# Mutating a nanobody against a HicA family toxin

The target is a type II toxin-antitoxin system HicA family toxin from Anaerococcus.

Target sequence: MGNKVVKIIDKMRRQPNSISPDDAEKVLLELGFEPRTPRGSHKRFKRKSDGRWFTLVISKNPIKKYLVDEILDVVDES

Starting nanobody, numbered sequentially: QVQLVESGGGLVQAGGSLRLSCAASGSKLSLGYMGWYRQAPGKQRELVAAIISGIGIAYADSVKGRFTLSRDNAKNTVYLQMNSLKPEDTAVYYCNVSGRSDYWGQGTQVTVSS

Structure prediction before any mutation:
């Protein structure tokens, strides 16, 4: 898990327009987010440690850059 | 601002070893992501090894088992121990610290002769 997620985060920084929804989810899971009931093209995640929500729009592959930027903000808060 | 000081590059025979160092300094350091990239002539810059605090370490497949990334948090320094060097490892090696801002070293040449 950790080794693969590190490579995805590297790709997020270098190629932010090339990230699949599945890869974005792997990073969210590693950051402690857990999936909740989806709503259409929106996949929702909640992190129990701080109650933070994240909504991943999965209707497009690759996902939009702003979602990648938001995930990286969470990574950089560590 | 973050300043990166790279050292340890040079010329070495195939099969030899080098240890690269990258010391980060500056105000408000957030060193959650530190890594080494390399660029050989005519090729794109590629990831060699990176560490993300709280997540783990990744290596390029071509260096796995030969290179070891380590970090000294007290010194804000990452080390890349490069063993069993091959001519294919010849490249300019760049230290990177990423986060809210993206900082790169100027690069250090590693040349592996046969």
């Amino acid at each position: 898990m950790g080794n693969k997620v590190v490579k995805i985060i590297d790709k997020m920084r270098r190629q932010p327009n090339s990230i699949s929804p599945d890869d974005a989810e792997k990073v969210l899971l590693e950051l402690g987010f857990e999936p909740r009931t989806p709503r259409g093209s929106h996949k929702r995640f909640k992190r129990k440690s701080d109650g933070r929500w994240f909504t991943l729009v999965i209707s497009k592959n690759p996902i939009k850059k702003y979602l990648v930027d938001e995930i990286l903000d969470v990574v950089d808060e560590s | 601002q973050v300043q990166l000081v790279e050292s340890g590059g040079g010329l070495v025979q195939a099969g030899g070893s080098l240890r690269l160092s990258c010391a980060a300094s500056g105000s408000k350091l957030s060193l959650g992501y530190m890594g080494w990239y390399r660029q050989a002539p005519g090729k794109q810059r590629e990831l060699v090894a990176a560490i993300i605090s709280g997540i783990g370490i990744a290596y390029a497949d071509s260096v796995k088992g030969r290179f070891t990334l380590s970090r000294d948090n007290a010194k804000n320094t990452v080390y890349l121990q490069m063993n069993s060097l091959k001519p294919e490892d010849t490249a300019v090696y760049y230290c990177n610290v990423s986060g809210r801002s993206d900082y790169w070293g100027q690069g250090t040449q590693v040349t592996v002769s046969s």

All structures and binding outcomes here were predicted by computer, not measured.

## Step 1: I52Y

Logged I52Y. Predicted affinity for the target: worsened. In the nanobody's CDR2, Ile52 had rested against target Val6 and Ile9. The tyrosine variant could not be placed reliably, perhaps because its large ring fitted that aliphatic patch poorly. The starting design remained the baseline.

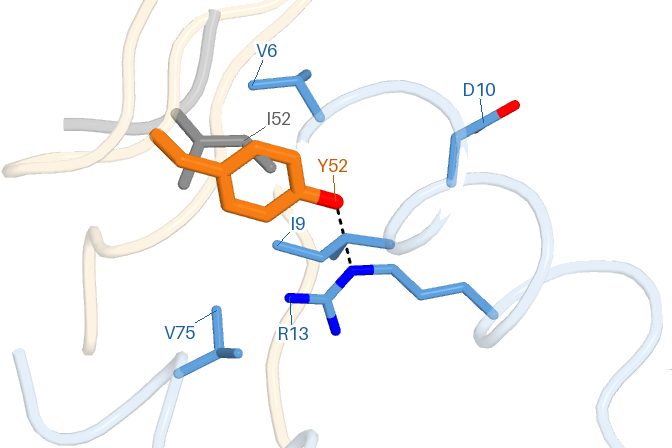
I52Y, with the old side chain gray, the new one orange, and target residues including Val6 and Ile9 blue. The close-ups each come from a single predicted structure, whose polar contacts are dashed; a bond that most other predictions lack is treated as absent in the text.

## Step 2: Y33A

Incorporating Y33A was predicted to boost affinity, making it the baseline. This CDR1 position lost its hydrogen bond to target Asp10, and alanine made no lasting contact. In CDR3, however, the Gly99 backbone gained a hydrogen bond to target Arg13, and Arg100 settled against target Asp76. Those gains may have outweighed the loss.

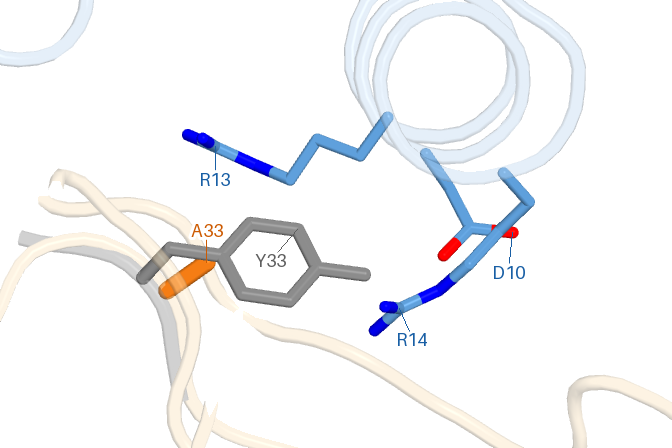
Y33A with target Asp10, Arg13 and Arg14.

## Step 3: G56M

G56M left the nanobody's modelled hold far looser than the baseline's and was dropped. Gly56 in CDR2 had only grazed target Val6, and the mutant had no dependable binding mode. So faint a contact does not explain the result, though a long side chain may have crowded the loop.

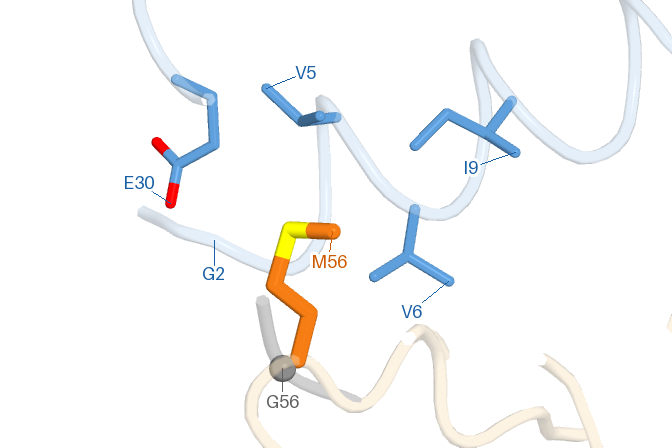
G56M laid onto the earlier pose, with target Gly2, Val6 and Glu30.

## Step 4: I52Q, I57P, G99H

With I52Q, I57P and G99H, predicted affinity worsened sharply, and the baseline stood. Binder Ile52 had leaned on target Val6 and Ile9, Ile57 had brushed target Asn3 and Val6, and Gly99 had hydrogen-bonded to target Arg13. No trustworthy complex emerged. Polar glutamine on a hydrophobic patch or proline's rigidity could have contributed, but neither was tested alone.

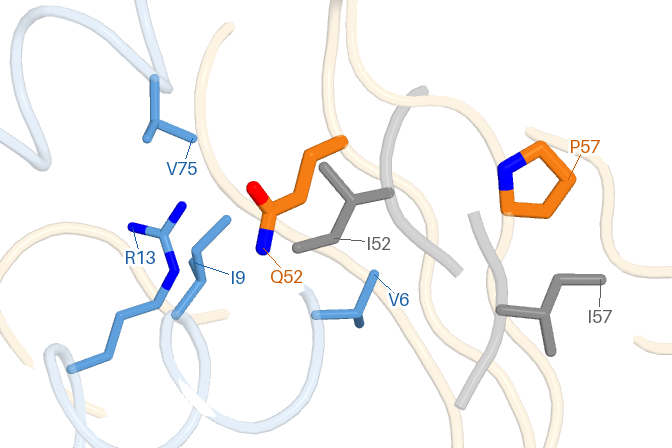
I52Q and I57P with target Val6, Ile9, Arg13 and Val75.

## Step 5: G56D, Y59R, N96D

Incorporating G56D, Y59R and N96D was predicted to reduce affinity greatly, so none was kept. In the baseline, Gly56 lay by target Val6, the Tyr59 backbone hydrogen-bonded to target Lys7, and Asn96 to target Arg14. Aspartate facing arginine sounds attractive, but the variant's placement was too uncertain to show a salt bridge or identify a culprit.

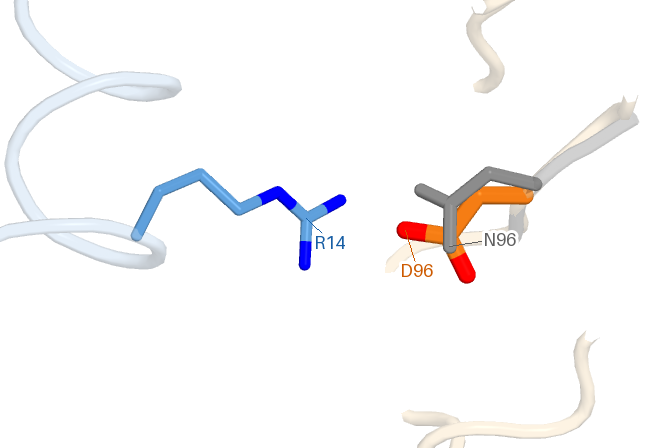
N96D laid onto the earlier pose, with target Arg14.

## Step 6: A58P

A58P made the computed grip far looser and was rejected. Ala58 in CDR2 had sat against Val6 and Lys7 on a target helix, whereas the mutant found no convincing pose. Proline restricts the backbone and lacks an amide hydrogen, which may have distorted this stretch.

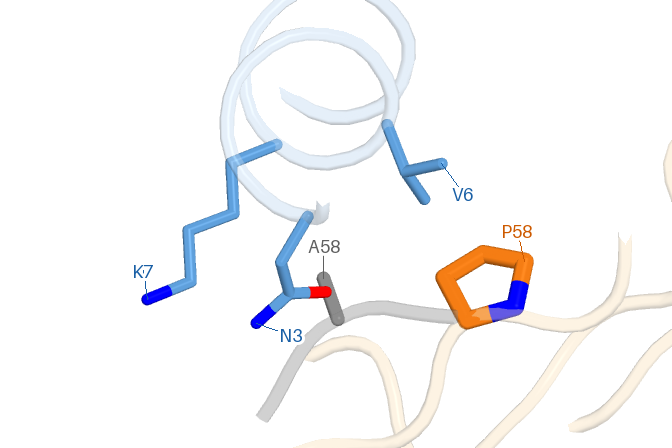
A58P with target Asn3, Val6 and Lys7.

## Step 7: A58G

Logged A58G. Predicted affinity: improved, giving a new baseline. Glycine only skimmed target Gly2, Asn3 and Val6, while framework Leu47 picked up target Lys7. Binder Ile55 lost target Val5 and Val6, and Gly99 lost its bond to target Arg13. The contacts do not clearly explain the gain, although removing the methyl may have let the helix seat more comfortably.

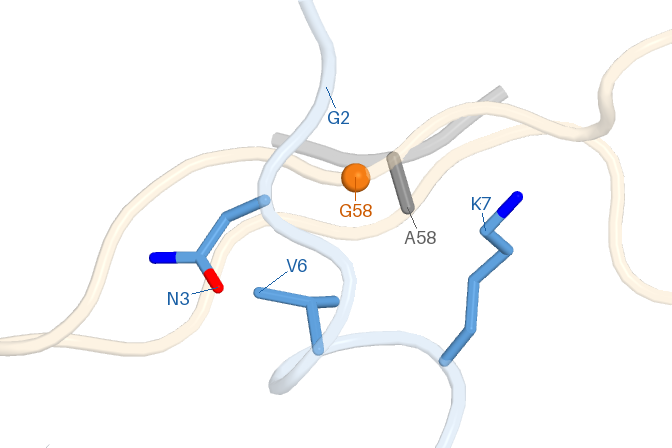
A58G with target Gly2, Asn3, Val6 and Lys7.

## Step 8: A33W, S98A, D102E

Incorporating A33W, S98A and D102E boosted predicted affinity, and all three were carried forward. Where Ala33 had no stable partner, Trp33 spread across target Val6, Ile9 and Arg13, whose hydrocarbon portions suit a broad indole. In CDR3, position 98 traded target Arg13 and Arg14 for Asp76, and position 102 gave up its salt bridge to target Arg14.

Binder Gly32 gained a backbone-to-backbone hydrogen bond with target Asp76. Target Lys7 lost its contacts with binder Leu47 and Tyr59, but also escaped the like charge of binder Lys64. No single mutation could be credited.

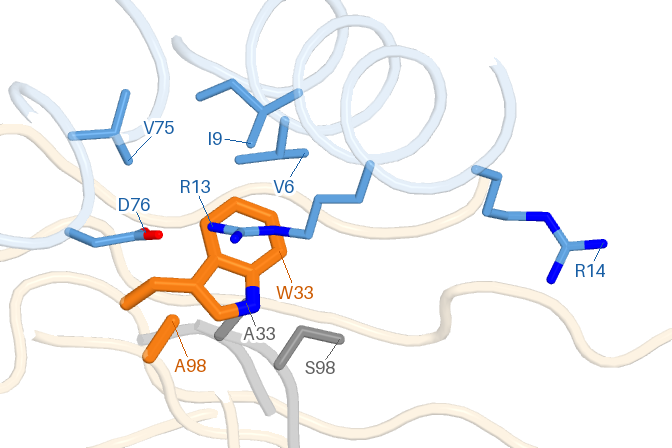
A33W and S98A with target Val6, Ile9, Arg13, Arg14 and Asp76.

## Step 9: G54T

G54T left the modelled hold tighter and joined the baseline. Gly54 in CDR2 had made no consistent contact, while threonine just reached target Glu30, Leu31 and Ser78. Its hydroxyl and methyl plausibly suited this mixed polar and nonpolar surface.

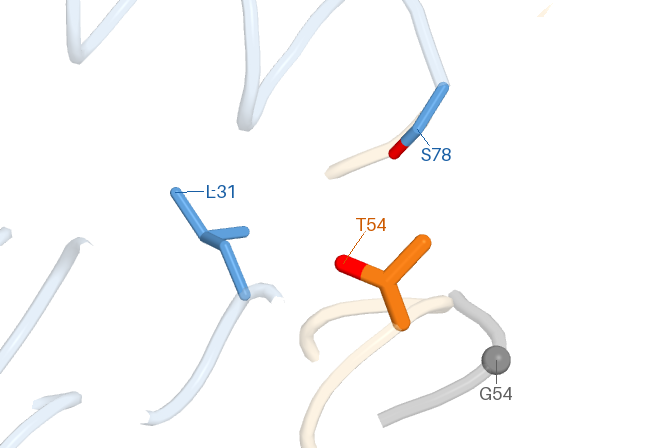
G54T with target Leu31 and Ser78.

## Step 10: G99A, R100K

With G99A and R100K, predicted affinity worsened, and both were discarded. Each CDR3 position lost a light touch on target Glu77, although Ala99 still grazed target Asp76. Binder Trp33 gained contact with target Asp10, and Tyr37 a hydrogen bond to target Arg14, so the contacts offered no clear explanation.

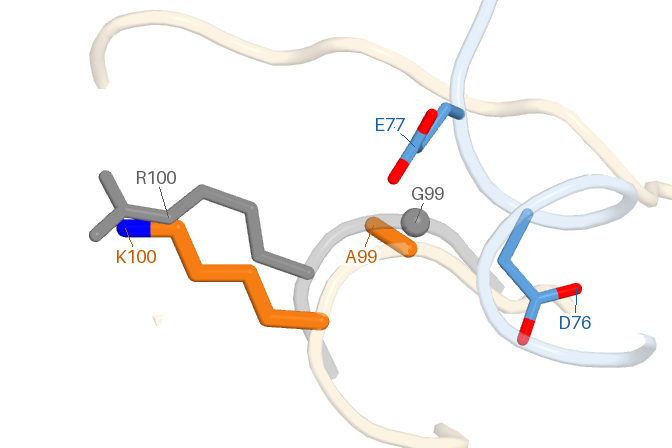
G99A and R100K with target Asp76 and Glu77.

## Step 11: S30A

Incorporating S30A was predicted to cut affinity steeply, so serine stayed. Ser30 in CDR1 had lightly met target Asp76, Glu77 and Ser78, while alanine reached only Asp76. That aspartate lost both its backbone bond to binder Gly32 and its packing with Ala98. New contacts at target Asp10 and Arg14 did not compensate. The hydroxyl may have helped align CDR1 with the target's C-terminus.

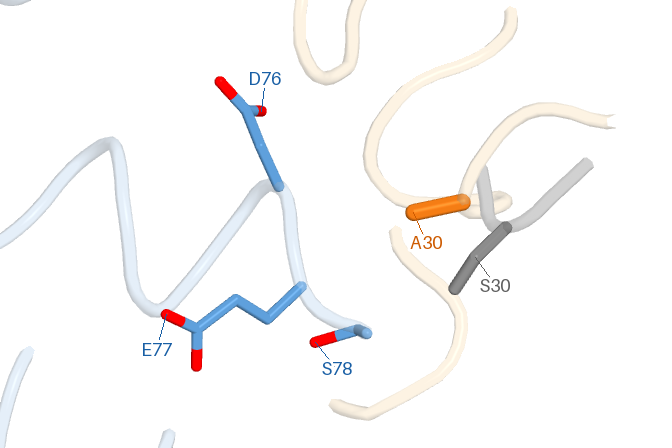
S30A with target Asp76, Glu77 and Ser78.

## Step 12: G32T, G56Y

G32T with G56Y left the predicted hold far looser, and the baseline was retained. Binder Thr32 touched and hydrogen-bonded to target Asp76, but glycine's backbone pairing was gone, as was Ala98's contact there. Tyr56 newly brushed target Val6 and Glu30, while binder Ile55 came off target Glu30 and Leu31. Either larger side chain could have displaced its neighbors, and gains at target Asp10 and Arg14 again fell short.

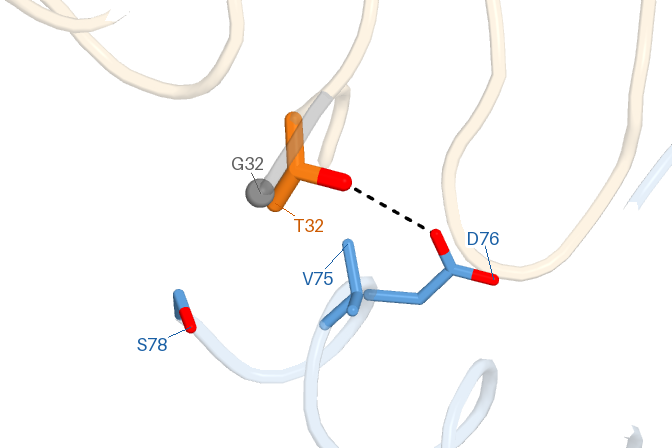
G32T with target Val75, Asp76 and Ser78.

## Step 13: I55G, G56A

Logged I55G and G56A. Predicted affinity: improved, and both entered the baseline. Position 55 surrendered target Glu30 and Leu31, and Ile52 lost target Val6, but the previously unengaged position 56 now met target Gly2. Binder Thr54 hydrogen-bonded to target Glu30, Ser53 reached target Ser78, and Trp33 added target Asp10. Shifting the glycine may have let CDR2 settle differently.

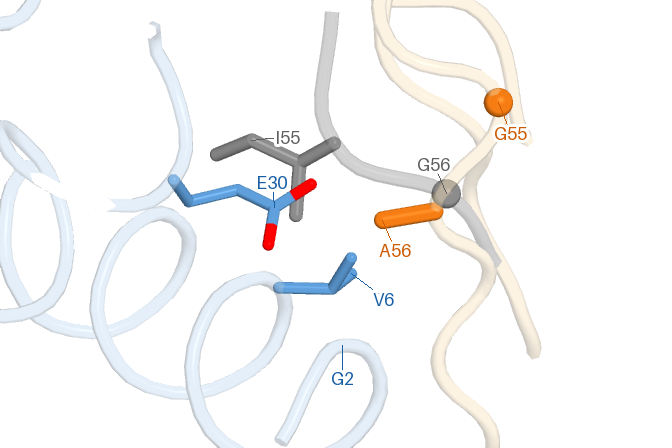
I55G and G56A, with the old binder laid onto the new pose beside target Gly2, Val6 and Glu30.

## Step 14: G32P, I52L, G58A

Incorporating G32P, I52L and G58A greatly reduced computed affinity, and the set was dropped. Pro32 lay against target Asp76 without the backbone bond, consistent with proline's missing amide hydrogen. Leu52 kept target Ile9, and Ala58 pressed on target Asn3, Val6 and Lys7. Binder Trp33, Ser53 and Tyr59 lost target Arg13, Ser78 and Asn3, respectively. The three mutations' effects could not be separated.

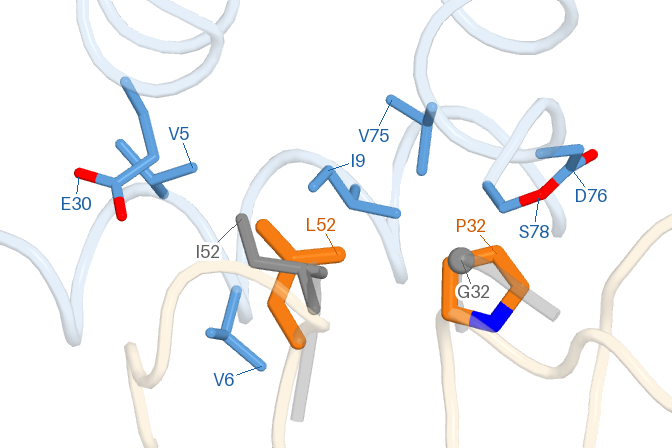
I52L and G32P with target Val6, Ile9 and Asp76.

## Step 15: A50F, A56G

A50F with A56G left the expected grip far looser, so neither was adopted. In CDR2, Ala50 had just reached target Val6, and Ala56 had rested on target Gly2. The variant could not be positioned with confidence. Phenylalanine may have been too bulky, while glycine removed a potentially useful methyl.

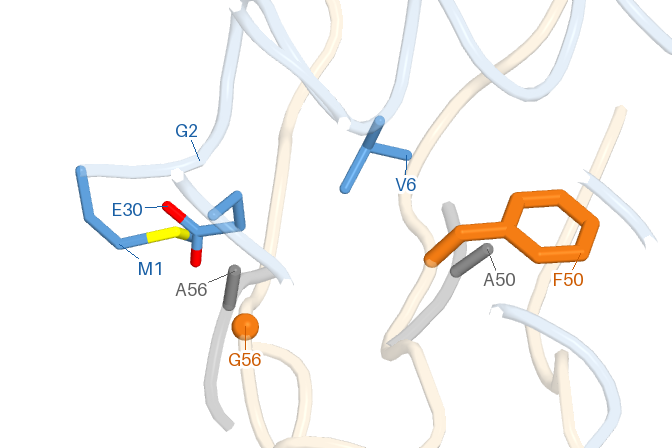
A56G and A50F with target Met1, Gly2, Val6 and Glu30.

## Step 16: R100F

Logged R100F. Predicted affinity: about the same, leaving the baseline unchanged. Arginine and phenylalanine both made only glancing contact with target Glu77, suggesting that this CDR3 charge contributed little by then.

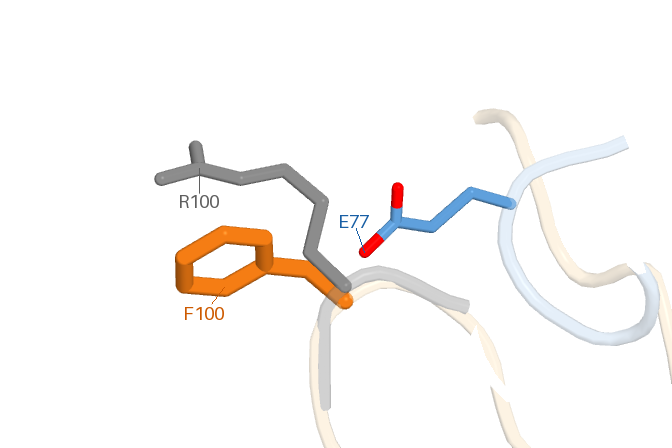
R100F with target Glu77.

## Step 17: G58A, Y59F, A98T

Incorporating G58A, Y59F and A98T was predicted to reduce affinity severely, and none was kept. Ala58 again pressed on the target helix that glycine had skimmed. Position 59 kept its backbone bond to target Lys7 but lost the one to Asn3, and position 98 moved from target Asp76 to Arg13. Binder Gly32 lost its pairing with target Asp76. A new Ser30 bond to that aspartate's backbone and renewed Ile52 contact with target Val6 were apparently insufficient.

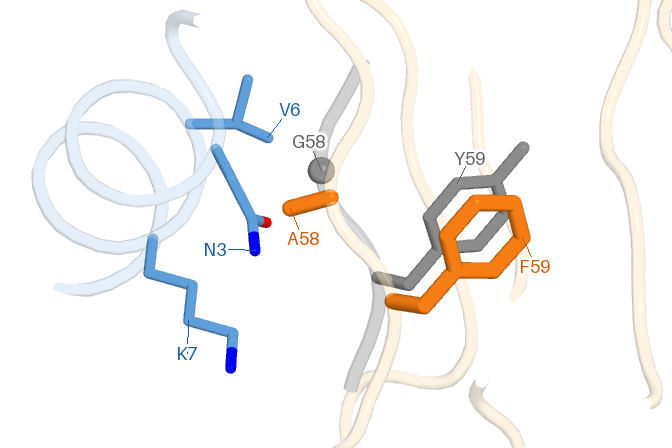
G58A and Y59F with target Asn3, Val6 and Lys7.

## What the predictions favor

The best design came from step 13 and was predicted to bind far better than the start, with a confidently modelled interface. It carried Y33W, G54T, I55G, G56A, A58G, S98A and D102E.

Final sequence: QVQLVESGGGLVQAGGSLRLSCAASGSKLSLGWMGWYRQAPGKQRELVAAIISTGAIGYADSVKGRFTLSRDNAKNTVYLQMNSLKPEDTAVYYCNVAGRSEYWGQGTQVTVSS

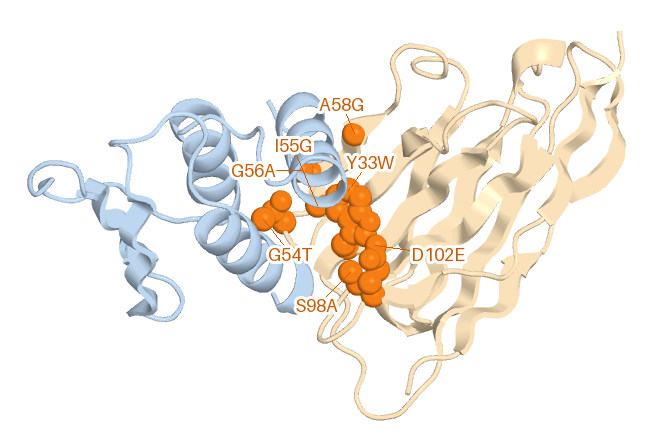
The final complex, with the target pale blue, the binder pale orange, and side chains that differ from the start as orange spheres.

Along the target's N-terminal helix, the predictions favor hydrophobic cover: binder Trp33 over target Val6, Ile9, Asp10 and Arg13, and binder Ile52 on Ile9. From the framework, Tyr37 and Leu47 engage target Asp10, and acidic Asp61 pairs with target Lys7. The binder's Tyr59 backbone bonds to target Asn3 and Lys7.

Elsewhere they favor small residues. Binder Ser30, Gly32 and Ala98 meet target Asp76, and every variant that lost the Gly32 backbone bond fared far worse. In CDR2, Ser53 meets target Ser78, Thr54 offers a hydrogen bond to target Glu30, and Ala56 covers target Gly2, with glycines at 55 and 58.

Single mutations argue against alanine at binder position 30, tyrosine at 52, methionine at 56 and proline at 58. Replacing Gly32 or enlarging Ala50 also looks risky, though that evidence came only from combined mutations.